# Designing a nanobody against a Serratia MoaF-like protein

The target, a MoaF-like domain-containing protein from Serratia (possibly a single domain of it): MQADNSQFIALGKVVQVNVGDIEYKLDFSDNKTMTFTGIGADSQDDTDTVEYTAIKIRPQVYMVYWHEPKSGDNVVHIEDYLRGEVYTNIASKDGGFTHMKGRLKIVGRSEK

The starting nanobody: EVQLLESGGGEVQPGGSLRLSCAASGFTVSDSIMHWYRQAPGKQREWVSTIRDSGKIRYAESVKGRFTISRDNAKNTLYLQMSSLRAEDTAVYYCARQEGSVFAIKVWGQGTLVTVKP

The predicted pose of the binder on its target:
Amino acid sequence: MQADNSQFIALGKVVQVNVGDIEYKLDFSDNKTMTFTGIGADSQDDTDTVEYTAIKIRPQVYMVYWHEPKSGDNVVHIEDYLRGEVYTNIASKDGGFTHMKGRLKIVGRSEK
Amino acid sequence: EVQLLESGGGEVQPGGSLRLSCAASGFTVSDSIMHWYRQAPGKQREWVSTIRDSGKIRYAESVKGRFTISRDNAKNTLYLQMSSLRAEDTAVYYCARQEGSVFAIKVWGQGTLVTVKP
């Protein structure tokens, strides 16, 4: 199934996500790839560019998922742009499973 | 099972030195992103230093030039060499392993106390 992200509310935008003490920017630069980068002092080099899929669940709510080439992990977000909430689910290549709830907001336009 | 065990803490005079160790089991230190953090009483946990699996090293500005992170692959052990210690360095020091992904999970050790006498 080929991804079609043309309807994604955050296409061309930068989204800030806060989960616990962890902050990331998700730069949805085009309808194929997104680059995430850690914001905190301990995460300046935590970055990868991934191919993502965004599925509209309901108005302003998307299931967004990707595989991370560097880590080998698979990530599924539920991104609720109406309430500013994110549910992060990470299946690690080693069989670990992490799930957290946090906040998200669009913070700007993608520069490319 | 992943385990981290810190040691080497203790009391030291201002200007003194200590070396902290973090013995790891259940994973290979050189294949992981490894950190040191510290937490003083009543304060939030503070990042101190990172060595990445690539070997890239970073330090918090407050410790740069005084602390050195390193690892010994044969012993599967992470180190923090601390010198020119100050009273504000008094804290419980933790090592942590990071599984390098977005929102990466950290596995923490128990911590080792460093006290720099006033």

The site has two chemical characters. The target's strands present a largely hydrophobic surface, including Val17, Val19, Ile22, Tyr24, Phe36, Trp66 and Val75, along with polar Glu68, Asp73 and His77. An acidic target loop carries Asp42, Asp45 and Asp46. In the starting design, the nanobody's CDR3 loop reaches the strands, while CDR2 and part of the framework face the acidic loop.

All structures and binding changes here are computed predictions, not laboratory measurements. Residues are numbered sequentially along each chain, without an antibody numbering scheme. Every edit is in the binder, and each mutant is made from and compared with the working design, the best one so far.

## 1. What do lysine 56 to isoleucine and arginine 58 to lysine do together?

Predicted binding is greatly reduced. Both original CDR2 residues form salt bridges with target Asp45, and Arg58 also hydrogen-bonds to target Gln44. The mutant cannot be placed reliably on the target. Losing the charge at 56 may matter, but the edits' effects cannot be separated.

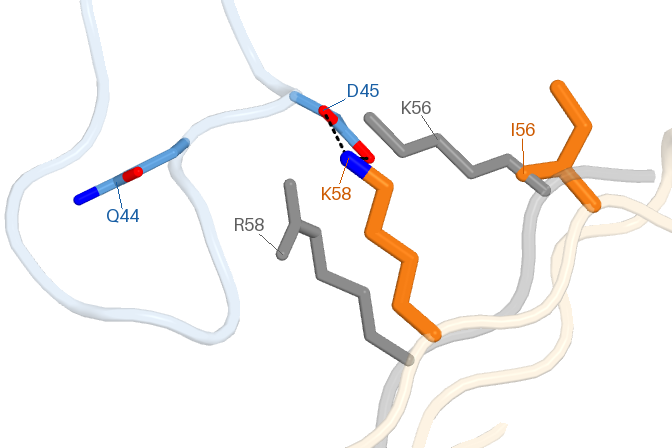
Lysine 56 to isoleucine and arginine 58 to lysine, with old side chains gray, new ones orange, and target Gln44 and Asp45 blue. The close-ups each come from a single predicted structure, whose polar contacts are dashed; only those that persist from model to model count as bonds in the text.

## 2. How does glycine 100 to leucine fare?

Predicted binding is essentially unchanged. Gly100 in CDR3 only grazes target Glu68 and Ser71, whereas leucine rests against Ser71. A hydrophobic side chain probably gains little from this small polar partner, and the working design keeps glycine.

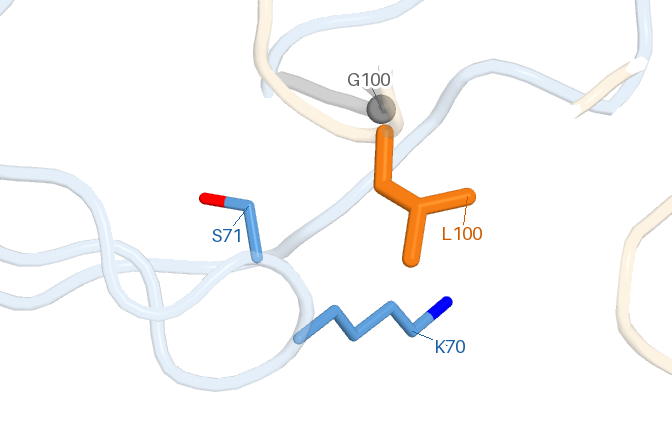
Glycine 100 to leucine, beside target Lys70 and Ser71.

## 3. What follows from valine 102 to isoleucine with phenylalanine 103 to tyrosine?

The pair is computed to be favorable, and this mutant becomes the working design. In CDR3, Ile102 keeps valine's contacts with target Tyr24, Phe36, Trp66, Glu68 and Val75, including a hydrogen bond from its backbone to Glu68.

Tyr103 retains phenylalanine's contacts with target Val17, Val19, Ile22, Tyr24, His77, Thr88 and Ile90. It also reaches target Met100 and hydrogen-bonds to His77. Isoleucine's extra carbon may fill space better, and tyrosine's hydroxyl finds a polar partner without sacrificing the ring, but neither edit can be credited alone.

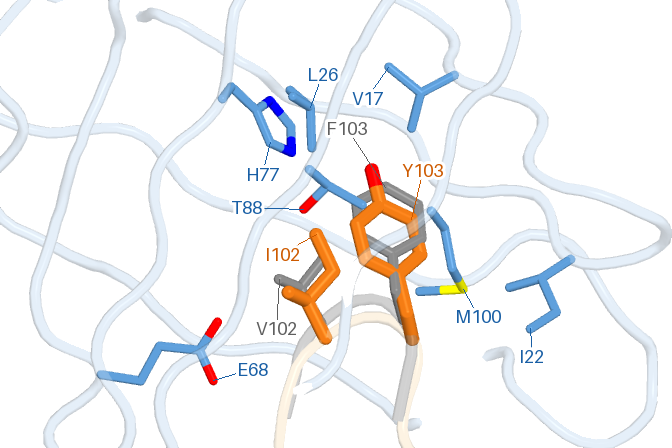
Valine 102 to isoleucine and phenylalanine 103 to tyrosine, among target Val17, Ile22, Glu68, His77 and Met100.

## 4. What is the effect of tyrosine 103 to proline?

This edit is computed to be strongly unfavorable. Tyr103 lies across the target's hydrophobic strands and bonds to its His77; with proline, no dependable complex emerges. Proline removes the aromatic ring and hydroxyl and restricts the backbone, any of which could contribute.

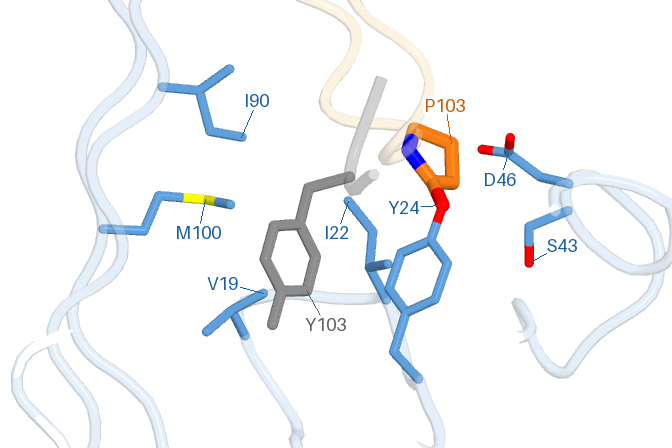
Tyrosine 103 to proline, with target Val19, Ile22, Tyr24, Ile90 and Met100.

## 5. How does tyrosine 103 to valine compare?

It sharply reduces predicted binding. Tyrosine's broad contact with the strands gives way to an uncertain placement. Valine is hydrophobic but short, which suggests that this position needs reach and a flat ring as well as nonpolar character.

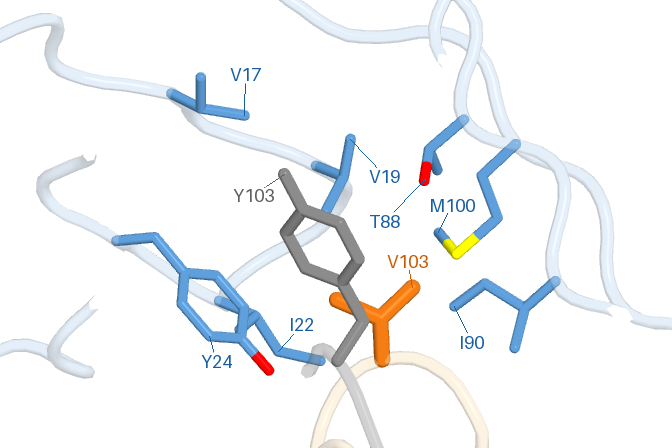
Tyrosine 103 to valine, with target Val17, Val19, Ile22, Thr88 and Met100.

## 6. What does isoleucine 102 to leucine do?

Predicted binding is reduced. Leucine still touches target Tyr24, Phe36 and Val75, but loses Trp66 and Glu68, including the backbone hydrogen bond. Because the two side chains are isomers, shape is the likely cause. Branching next to the backbone, shared by isoleucine and valine, seems to fit better.

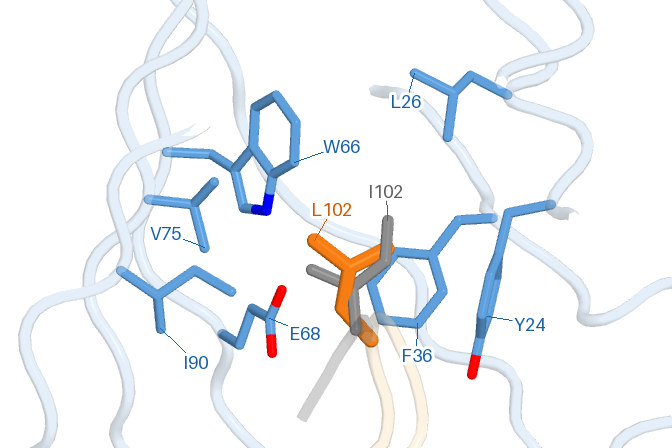
Isoleucine 102 to leucine, among target Tyr24, Phe36, Trp66, Glu68 and Val75.

## 7. What comes of glutamine 98 to arginine?

The edit is computed to be unfavorable. Gln98 in CDR3 hydrogen-bonds to target Asp46. Arginine makes a salt bridge there and bonds to the backbone of target Asp42, while binder Arg58 gains a hydrogen bond to target Gln44.

However, binder Ile102 loses its packing against target Glu68, and binder Tyr103 against target Tyr24. The new polar contacts may come at the expense of how the rest of CDR3 sits.

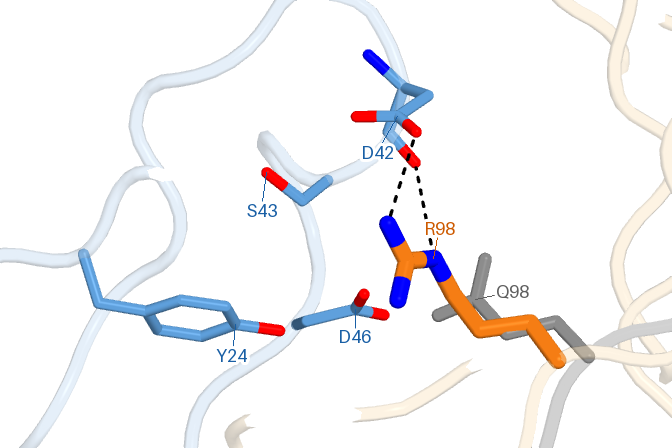
Glutamine 98 to arginine, near target Tyr24, Asp42, Ser43 and Asp46.

## 8. How does alanine 104 to glycine fare?

Predicted binding is improved, and Gly104 joins Ile102 and Tyr103 in the working design. Alanine at this CDR3 position has no consistent target contact, and glycine only brushes target Tyr24. Packing is actually lost between binder Ile102 and target Glu68, and between binder Tyr103 and target His77, though their hydrogen bonds remain.

The contacts do not explain the gain. Glycine may permit a backbone conformation that alanine disfavors.

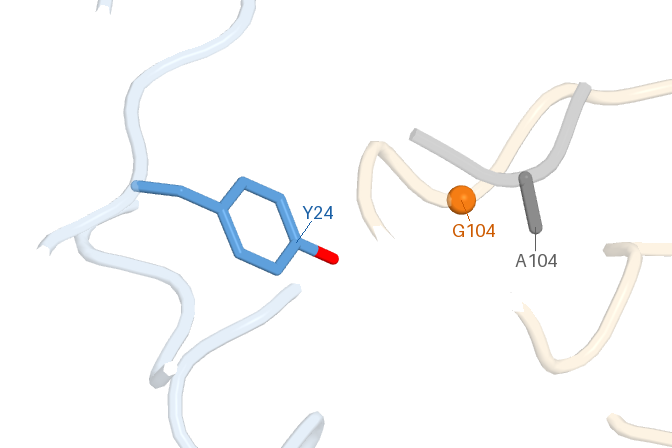
Alanine 104 to glycine, beside target Tyr24.

## 9. What happens with lysine 56 to tyrosine?

A large reduction in predicted binding follows. Lys56 lies against target Asp45 and pairs with its charge, while the mutant has no trustworthy docking arrangement. A bulky neutral ring is probably a poor substitute for a flexible positive side chain beside this acidic loop.

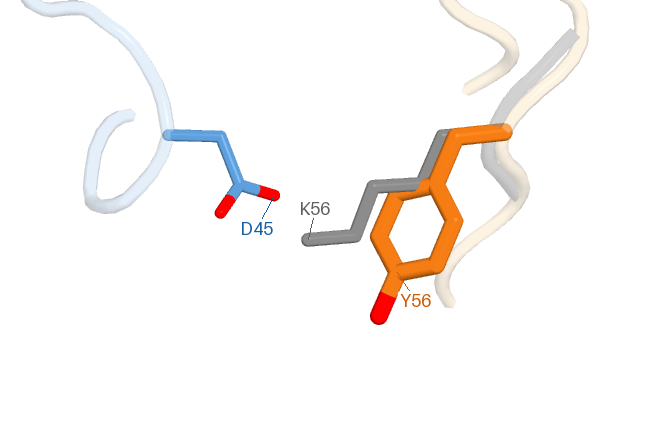
Lysine 56 to tyrosine near target Asp45, with the mutant overlaid on the earlier design's pose.

## 10. What do serine 101 to alanine and glycine 104 to glutamate do together?

They are computed to be highly unfavorable. Ser101 in CDR3 hydrogen-bonds to target Asp73 and touches target Ile90; the mutant's contacts are too uncertain to read. Alanine removes the hydroxyl, while glutamate reduces flexibility and brings negative charge toward an acidic site. Either could be responsible.

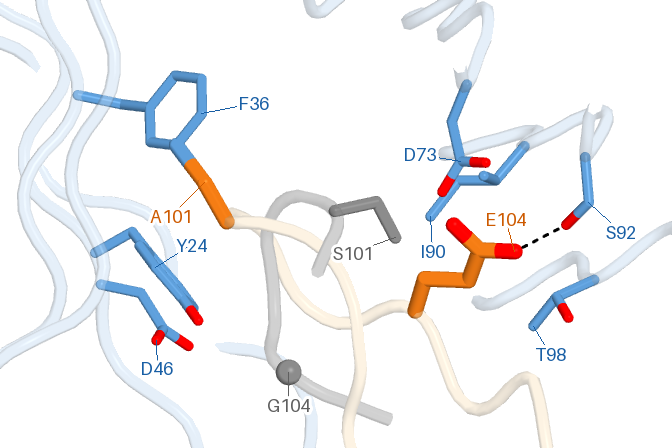
Serine 101 to alanine and glycine 104 to glutamate, with target Tyr24, Asp46, Asp73 and Ile90.

## 11. How does arginine 52 to tyrosine with glycine 104 to serine compare?

Predicted binding is much reduced. Arg52 in CDR2 forms a salt bridge with target Asp46 and a hydrogen bond to the backbone of target Asp45. The mutant finds no convincing position. The lost charge is a plausible cause, although serine may also disturb CDR3.

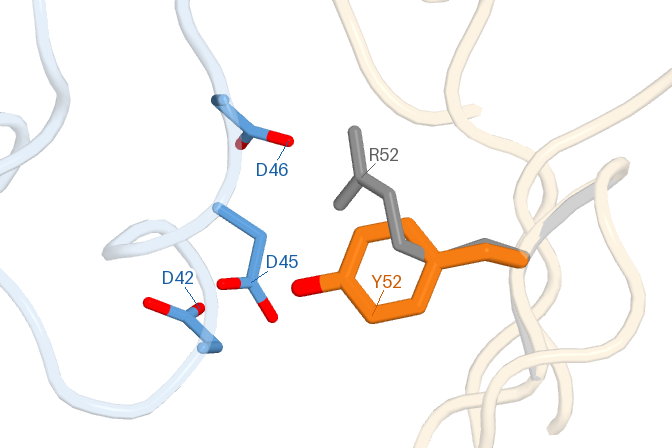
Arginine 52 to tyrosine near target Asp42, Asp45 and Asp46, overlaid on the earlier design's pose.

## 12. What is the effect of arginine 52 to histidine?

This single edit is computed to be very unfavorable. The binder's placement becomes unreliable. Histidine is shorter than arginine and mostly neutral, so it probably cannot replace the interactions with target Asp45 and Asp46.

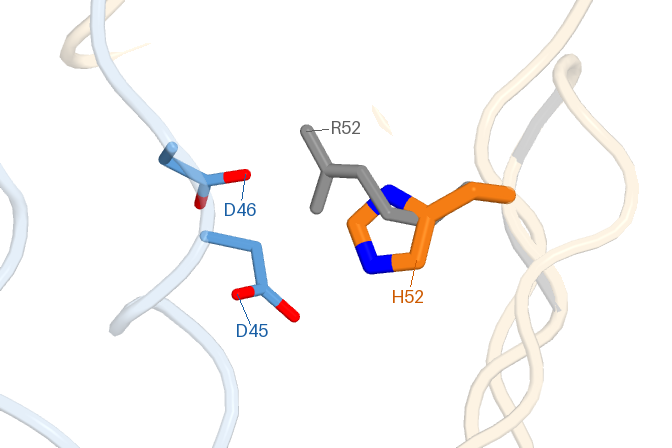
Arginine 52 to histidine beside target Asp45 and Asp46, overlaid on the earlier design's pose.

## 13. What does tyrosine 103 to histidine do?

Predicted binding is greatly reduced. Tyr103 contacts target Val17, Val19, Ile22, Thr88 and Met100 and bonds to His77. With histidine the binder shifts, and the new ring instead bonds to target Glu68 and touches target Ile90.

Binder Ile102 trades target Trp66 for Asp46, and binder Arg58 and Ser101 lose packing against target Asp45 and Asp73, respectively. A smaller, more polar ring apparently cannot hold CDR3 on the hydrophobic patch.

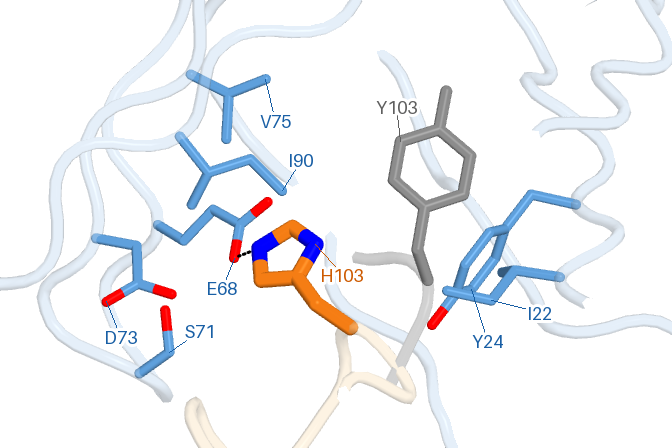
Tyrosine 103 to histidine, with target Ile22, Tyr24, Glu68, Asp73 and Ile90.

## 14. What follows from isoleucine 102 to leucine with tyrosine 103 to asparagine?

The combination is computed to be strongly unfavorable. Both original residues sit against the target's hydrophobic strands, and the mutant yields no credible complex. Leucine already reduces predicted binding in mutant 6, and small, polar asparagine likely adds to the cost.

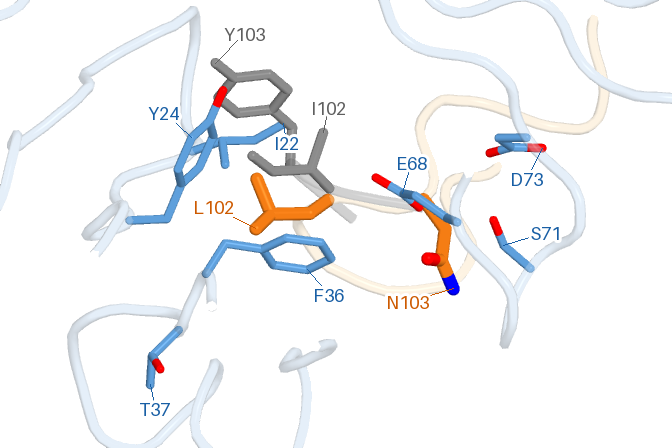
Isoleucine 102 to leucine and tyrosine 103 to asparagine, with target Ile22, Tyr24, Phe36 and Glu68.

## 15. How do glycine 100 to phenylalanine and tyrosine 103 to proline fare?

Together they sharply reduce predicted binding. Gly100 has little target contact to lose, whereas Tyr103 has a great deal, and the mutant's orientation is unresolved. Proline alone has a similar effect in mutant 4, so little can be learned about phenylalanine.

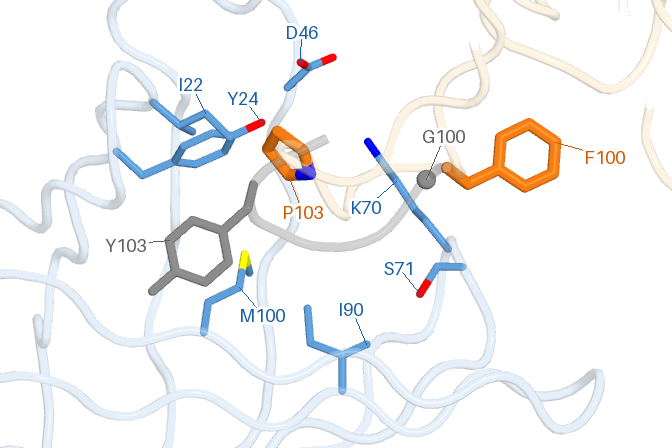
Glycine 100 to phenylalanine and tyrosine 103 to proline, overlaid on the earlier design's pose near target Ile22, Tyr24, Ser71 and Ile90.

## 16. What does glutamine 98 to arginine do with Gly104 present?

Here the edit is computed to be highly unfavorable. Glutamine's hydrogen bond to target Asp46 is replaced by salt bridges to target Asp42 and Asp46 and a hydrogen bond to target Tyr24. Meanwhile, binder Ile105 loses contact with target Met100.

These contacts hardly explain so large a drop. As in mutant 7, though, arginine gains charged partners while CDR3 loses packing elsewhere.

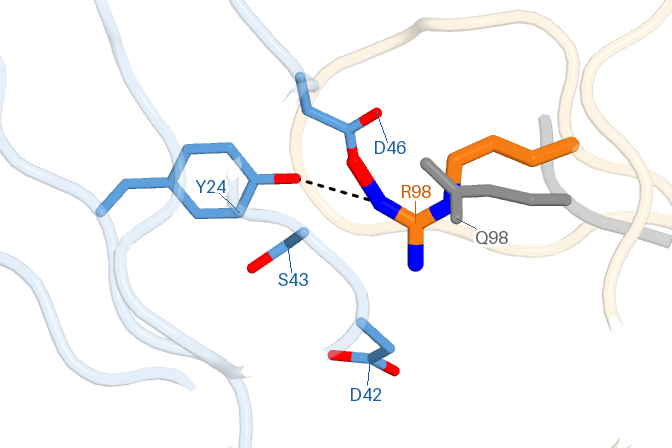
Glutamine 98 to arginine, with target Tyr24, Asp42, Ser43 and Asp46.

## 17. What comes of arginine 52 to asparagine?

Predicted binding is reduced by a wide margin. Asparagine scarcely reaches target Asp45, and the salt bridge to target Asp46 disappears. Binder Ile33 and Thr50 now touch the acidic loop, but binder Lys56 loses its salt bridge there, and binder Ser101 its packing against target Asp73. Arginine's length and charge seem to help position its neighbors too.

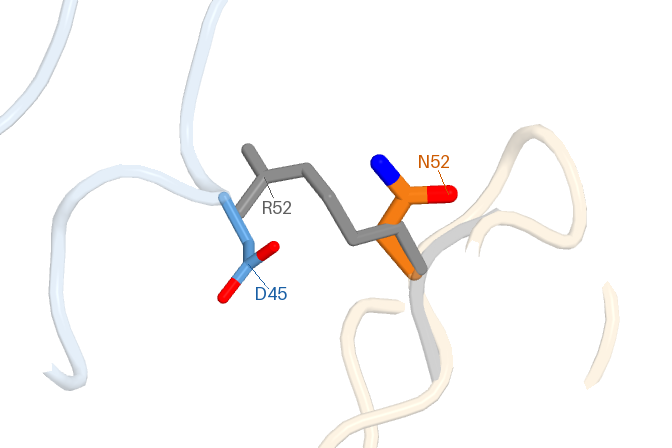
Arginine 52 to asparagine beside target Asp45, with the old binder overlaid on the new pose.

## 18. What happens with histidine 35 to arginine and arginine 58 to lysine?

This pair is computed to be very unfavorable. His35 in CDR1 only skims target Asp42, while Arg58 lies against target Gln44 and Asp45. No reliable contacts can be assigned afterward. Lys58 also appears in mutant 1 but never alone, so its share is unknown. Extra positive charge evidently does not guarantee a predicted gain.

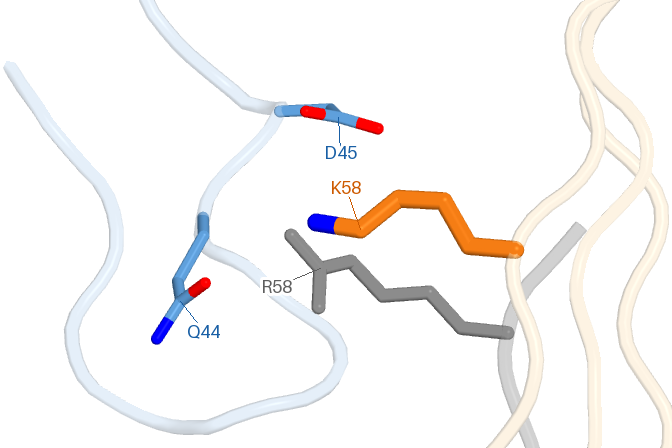
Arginine 58 to lysine, beside target Gln44 and Asp45.

## 19. How does arginine 58 to valine compare?

Predicted binding is severely reduced. Arg58 provides a salt bridge to target Asp45 and packing against target Gln44, and the mutant has no well-defined binding position. Short, uncharged valine probably cannot supply either interaction.

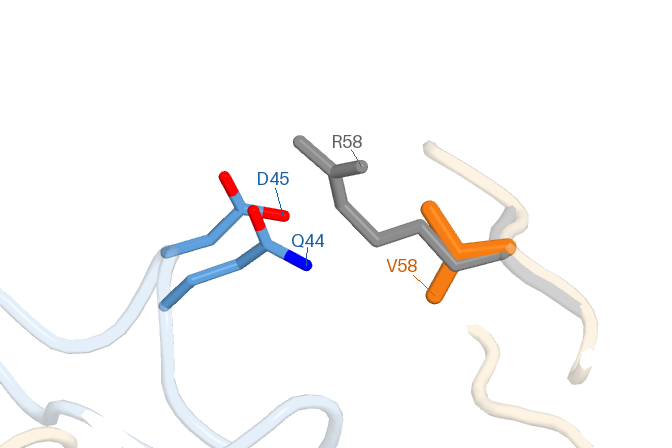
Arginine 58 to valine near target Gln44 and Asp45, overlaid on the earlier design's pose.

## The resulting design

The best design overall is mutant 8: EVQLLESGGGEVQPGGSLRLSCAASGFTVSDSIMHWYRQAPGKQREWVSTIRDSGKIRYAESVKGRFTISRDNAKNTLYLQMSSLRAEDTAVYYCARQEGSIYGIKVWGQGTLVTVKP

It carries valine 102 to isoleucine, phenylalanine 103 to tyrosine and alanine 104 to glycine. Predicted binding is greatly improved over the start, and the interface is modelled with moderate confidence.

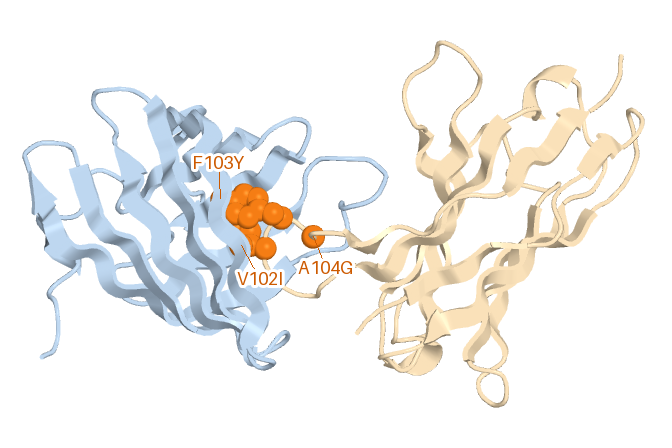
The whole final complex, with the target pale blue, the binder pale orange, and side chains that differ from the start as orange spheres.

## What this target wants from a binder

On the target's strands, the predictions favor a closely fitted CDR3. That means a beta-branched hydrophobic residue at 102 and a large aromatic at 103, with isoleucine and tyrosine the best pair tried. Glycine is preferred over alanine at 104.

At the acidic loop, they favor long, positive CDR2 side chains: Arg52, Lys56 and Arg58, facing target Asp45 and Asp46. Binder position 98 does better with neutral glutamine than with arginine. Binder Tyr37, Trp47, Ser101 and Ile105 also make contacts, although no mutant isolates their contributions.

The predictions argue against leucine at 102, smaller residues or proline at 103, and removing the CDR2 charges. They also discourage adding salt bridges at the expense of CDR3 packing.